Nanobody mutations against a Streptomyces cupin

A tryptophan on one strand of the target, a ChrR-like cupin domain-containing protein from Streptomyces, marks a site that mixes hydrophobic and acidic side chains. The binder is a 116-residue nanobody.

Target sequence: MAGTEALARIDPVELYPGVTAHVLDWTSPADGSDPLPREAYVRFAPGSGYTEPDHHGDTSEIVVVVDGELQDEAGSYPVGSRIRGAQGSTHTPRSEQGCLLYVYFPQR

Starting nanobody: EVQLVESGGGLVQPGRSLTLSCAASGFTVSIYLMGWYRQAPGKQRELVAAIVGNRLFYADSVKGRFTISRDNAKNSIYLQMNSLRPEDTALYYCAAQRVFHGYYYWGQGTQVTVSS

All structures and binding outcomes here are predicted rather than measured. Numbering is sequential along each chain, not by an antibody scheme. Each variant mutates the current lead, the best nanobody so far, and is compared with it.

1. Is R98S likely to strengthen binding? No, it probably weakens it greatly. Arg98 in CDR3 only grazes the target's Leu15, Tyr16 and Glu52, yet with serine no reliable complex is predicted. Length or positive charge may matter more here than those light contacts suggest.

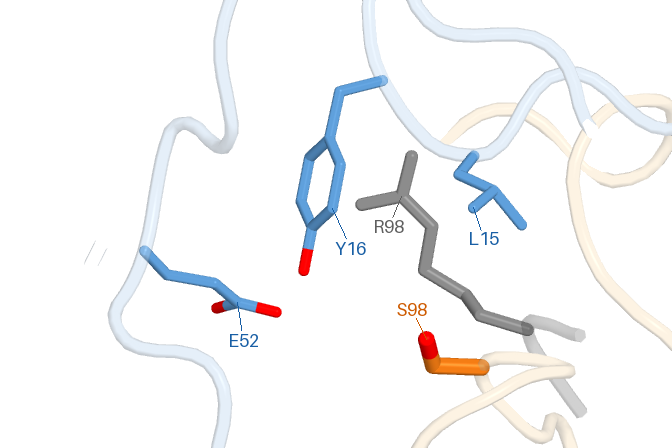
R98S beside target Leu15, Tyr16 and Glu52, with the old side chain gray, the new one orange and target residues blue. Each close-up shows one of several predicted models, with close polar atoms joined by dashes; the text counts only contacts that most of the models share.

2. Should A50E+N54Q be avoided? Yes, predicted binding drops sharply. In CDR2, Ala50 brushes target Pro35 and Asn54 rests against target Asp11, whereas the variant has no dependable placement. Glutamate may suit this acidic target poorly, though the longer glutamine could also contribute.

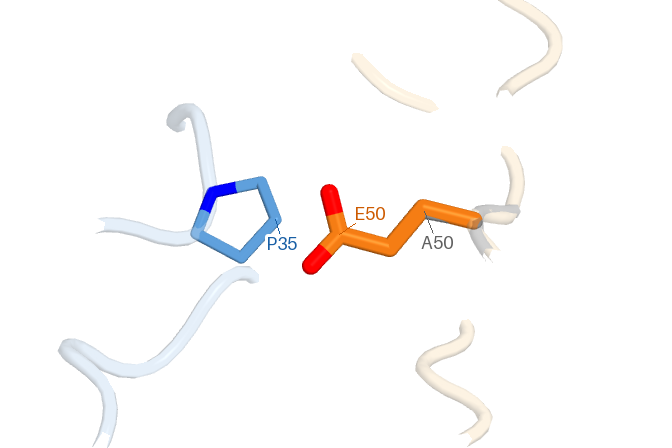
A50E near target Pro35, overlaid on the earlier design's pose.

3. How would binding shift if the binder took on V52I+F57Y? It would likely weaken greatly. These CDR2 residues both contact target Trp26, with Val52 also meeting target Val13, and Phe57 target Pro29 and Pro35. The variant docks uncertainly, perhaps because an extra methyl or hydroxyl crowds a close fit.

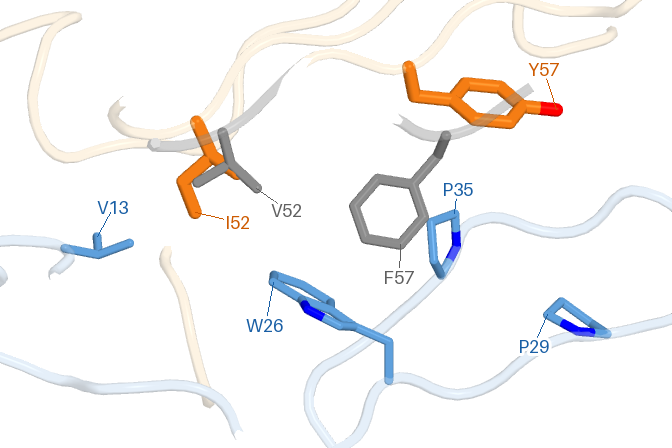
V52I+F57Y with target Val13, Trp26, Pro29 and Pro35.

4. Would F57L+V99I be considered affinity-maturing? No, it severely erodes predicted affinity. Leucine removes the ring lying against target Trp26, Pro29 and Pro35, while isoleucine enlarges a CDR3 residue touching target Leu15. Either could explain why no convincing complex emerges.

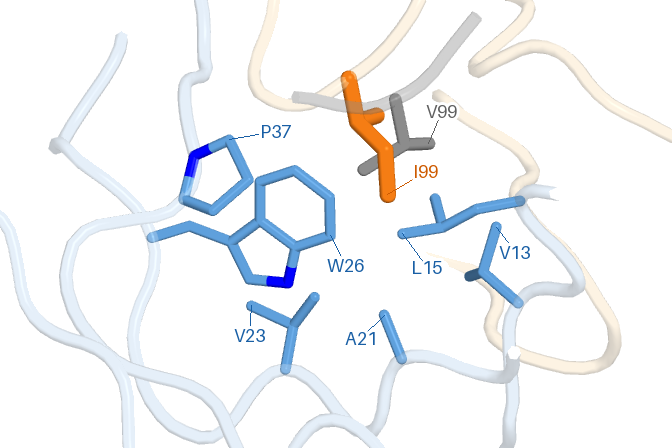
V99I amid target residues including Val13, Leu15 and Trp26.

5. Is R55E+F57Y likely to strengthen binding? No, it probably weakens it greatly. Arg55 in CDR2 only skims target Trp26, but glutamate reverses its charge near an acidic surface, and tyrosine again adds a hydroxyl to a hydrophobic contact. The binder's placement becomes uncertain, and the starting design remains the current lead.

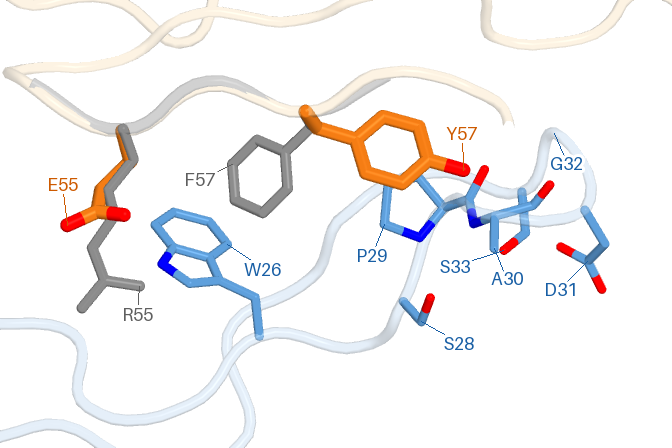
R55E+F57Y overlaid on the earlier pose, beside target Trp26 and the stretch from Ser28 to Ser33.

6. Should I31K+R98K be avoided? No, it boosts predicted binding. Ile31 in CDR1 hardly reaches target Glu14, whereas Lys31 lies against it and forms a salt bridge. Lys98 turns arginine's glancing contact into packing against target Leu15 and a hydrogen bond to its backbone. Either gain may be responsible, and both mutations enter the current lead.

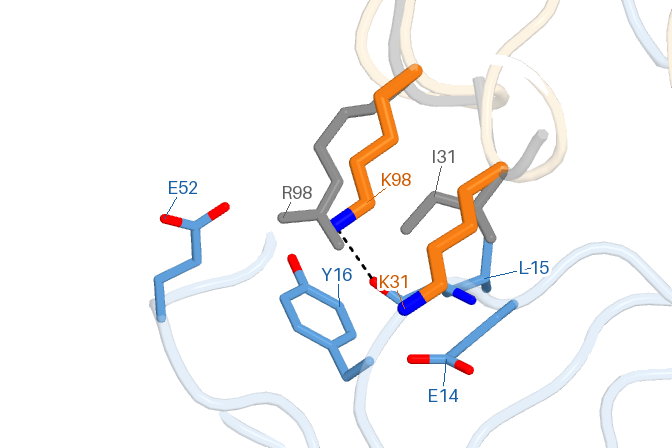
I31K+R98K with target Glu14, Leu15, Tyr16 and Glu52.

7. How would binding shift with R55L+Y58W? It would likely fall steeply. In CDR2, Arg55 lightly touches target Trp26, and Tyr58 target Pro29 and Ala30. Such faint contacts do not explain why the variant lacks a reliable binding mode, though lost charge or added bulk might.

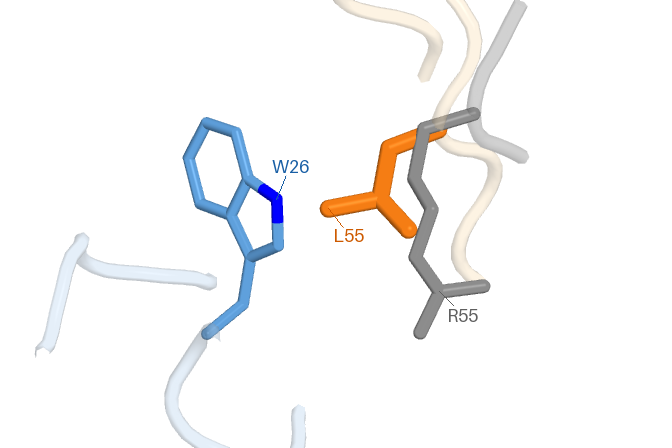
R55L beside target Trp26, overlaid on the earlier pose.

8. Would F57Y+A59I count as affinity-maturing? No, predicted affinity erodes badly. Ala59 in CDR2 sits at the edge of the target loop bearing Pro29, Ala30 and Gly32, where isoleucine may be too large. No trustworthy complex results, as with the earlier Tyr57 variants, which casts suspicion on F57Y without isolating it.

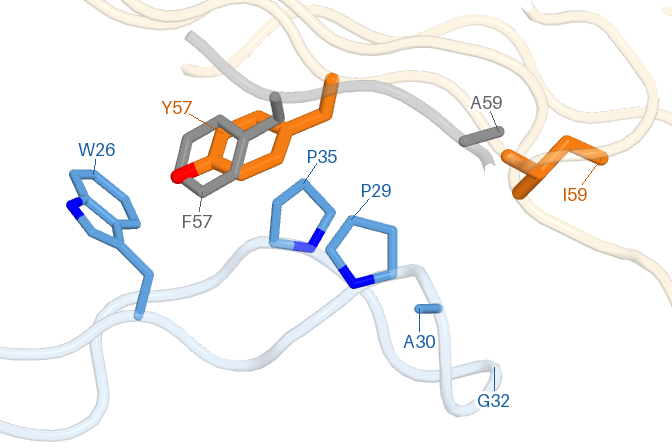
F57Y+A59I with target Trp26, Pro29, Ala30, Gly32 and Pro35.

9. Is V99W likely to strengthen binding? No, it probably weakens it. In the current lead, Val99 nestles against target Val13 and Trp26. Tryptophan merely brushes target Leu15, and the binder's Lys98 loses its hydrogen bond to that residue's backbone. The large ring seems not to fit where valine does.

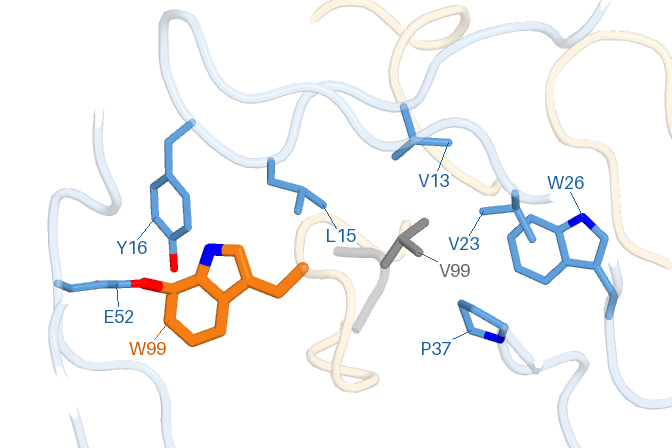
V99W among target residues including Val13, Leu15 and Trp26.

10. Should T28D+N54S be avoided? No, modelled binding improves. Where Asn54 simply leans on target Asp11, Ser54 hydrogen-bonds to it through both backbone and side chain, although the binder's Val99 loses contact with target Val13. Position 28 in CDR1 makes no lasting contact before or after, so serine is the likelier, though unproven, cause. Both mutations are carried forward.

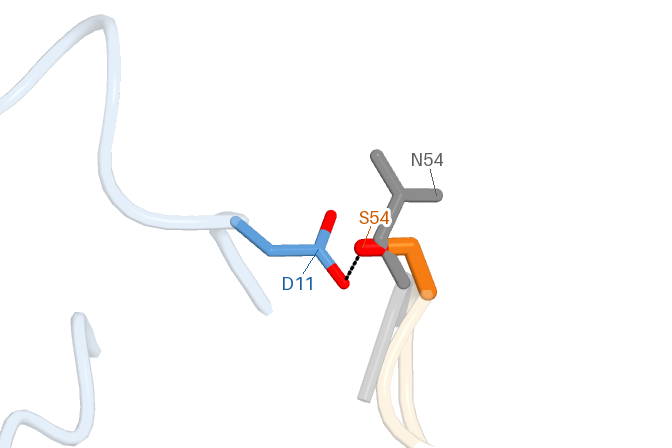
N54S beside target Asp11.

11. How would binding shift if the binder took on G102D? It would probably strengthen. Gly102 in CDR3 has no stable contact, while aspartate reaches target Gly57. The added packing may explain the gain, despite the extra negative charge near an acidic target. This variant becomes the current lead.

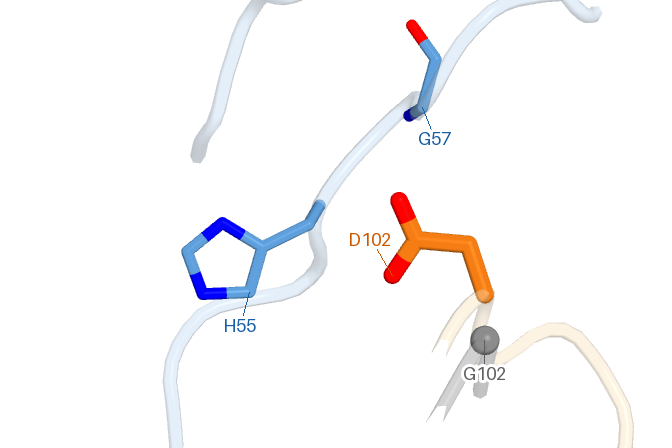
G102D with target His55 and Gly57.

12. Would F100L+H101F be considered affinity-maturing? No, predicted affinity stays about flat. Phe100 in CDR3 fills a hydrophobic patch of target Leu15, Ala21, Pro37, Ala40, Val42 and Phe105, of which leucine retains only Pro37 and Phe105. Phe101 trades histidine's hydrogen bonds with target Tyr16 and Glu52 for packing against target Tyr16 and Tyr50. Binder Lys98, Val99 and Asp102 also lose contacts. The new aromatic packing may offset these losses, but neither mutation is kept.

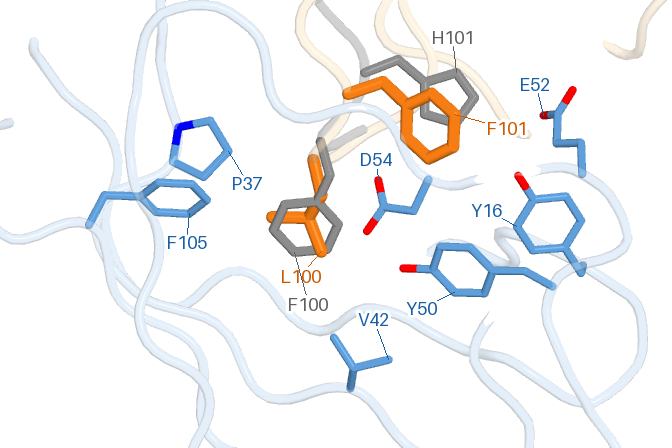
F100L+H101F with target residues including Tyr16, Pro37, Tyr50, Glu52 and Phe105.

13. Is L56I likely to strengthen binding? No, it is probably neutral. Neither leucine nor isoleucine at this CDR2 position engages the target consistently, which fits the lack of effect. The current lead keeps Leu56.

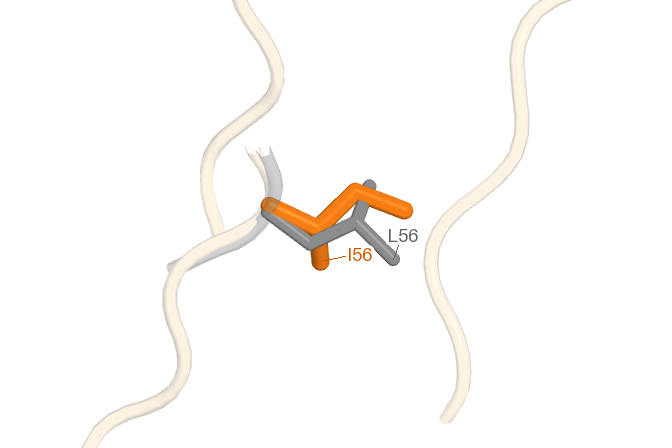
L56I, with no target residue close enough to draw.

14. Should L33F+Y104D be avoided? Yes, computed binding drops sharply. In CDR1, Phe33 keeps leucine's contact with target Trp26 and adds target Pro35. In CDR3, Asp104 gives up tyrosine's hydrogen bond to target Asp34 and may repel it. Binder Val99 regains target Val13, but binder Asp60, Lys98 and Phe100 lose interactions with target Ala30, Tyr16 and Ala40, respectively. Together the mutations appear to unsettle the wider interface.

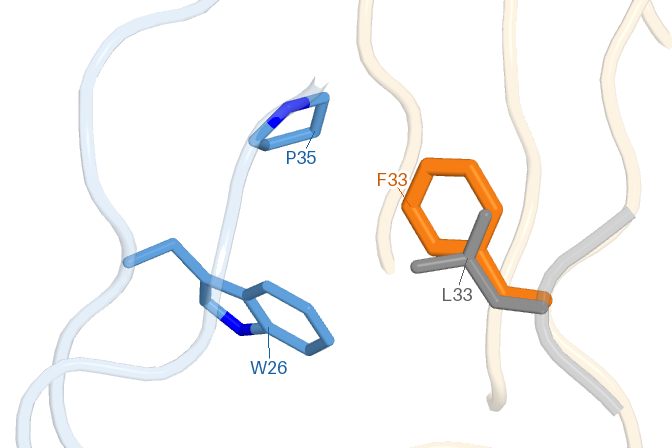
L33F with target Trp26 and Pro35.

15. How would binding shift with A50L+R55V? It would likely weaken greatly. In the current lead, Arg55 now forms a salt bridge with target Asp11, hydrogen-bonds to the backbone of target Val23 and lies against target Trp26. Valine cannot supply those polar bonds, and Leu50 may crowd target Pro35. The variant finds no convincing placement.

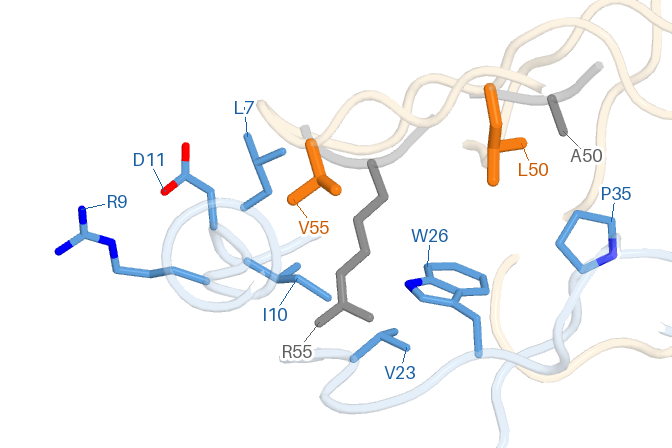
A50L+R55V with target residues including Asp11, Val23, Trp26 and Pro35.

16. Would S54R+R55V count as affinity-maturing? No, it erodes predicted affinity. Arg54 contacts target Asp11 and keeps the backbone hydrogen bond, but serine's side-chain bond is gone. Val55 only grazes target Trp26, and binder Asp102 leaves target Gly57. An arginine one position earlier apparently cannot stand in for Arg55.

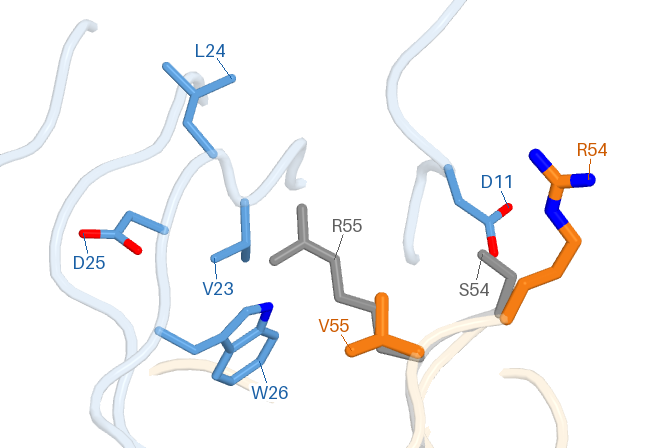
S54R+R55V with target residues including Asp11, Val23 and Trp26.

The best design is variant 11, which carries T28D+I31K+N54S+R98K+G102D. It is predicted to bind far better than the start, with a confidently modelled interface.

Final sequence: EVQLVESGGGLVQPGRSLTLSCAASGFDVSKYLMGWYRQAPGKQRELVAAIVGSRLFYADSVKGRFTISRDNAKNSIYLQMNSLRPEDTALYYCAAQKVFHDYYYWGQGTQVTVSS

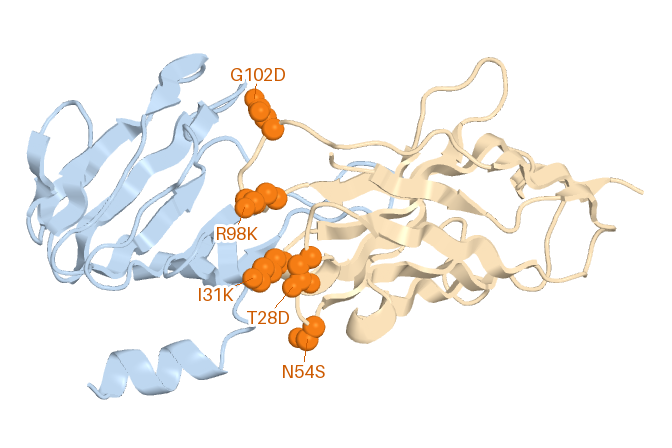
The final complex, with the target pale blue, the binder pale orange and side chains that differ from the start as orange spheres.

The predictions favor a close hydrophobic fit around target Trp26, supplied by binder Leu33, Val52, Phe57 and Val99, with Phe100 in the nearby hydrophobic patch. Binder Tyr37 and Tyr104 hydrogen-bond to target Asp34, while binder Leu47 and Asp60 hold the backbone of the same loop.

Around this core, they favor well-placed polar side chains on the binder: Lys31 for target Glu14, Ser54 and Arg55 for target Asp11, Lys98 for the backbone of target Leu15, and Asp102 beside target Gly57. Binder position 56 tolerates isoleucine, and positions 100 and 101 accept a leucine and phenylalanine pair.

They disfavor serine at binder position 98 and tryptophan at 99. On the less certain evidence of paired mutations, they also argue against enlarging the binder's Ala50, replacing its Arg55 or Phe57, or exchanging its Tyr104 for an acid.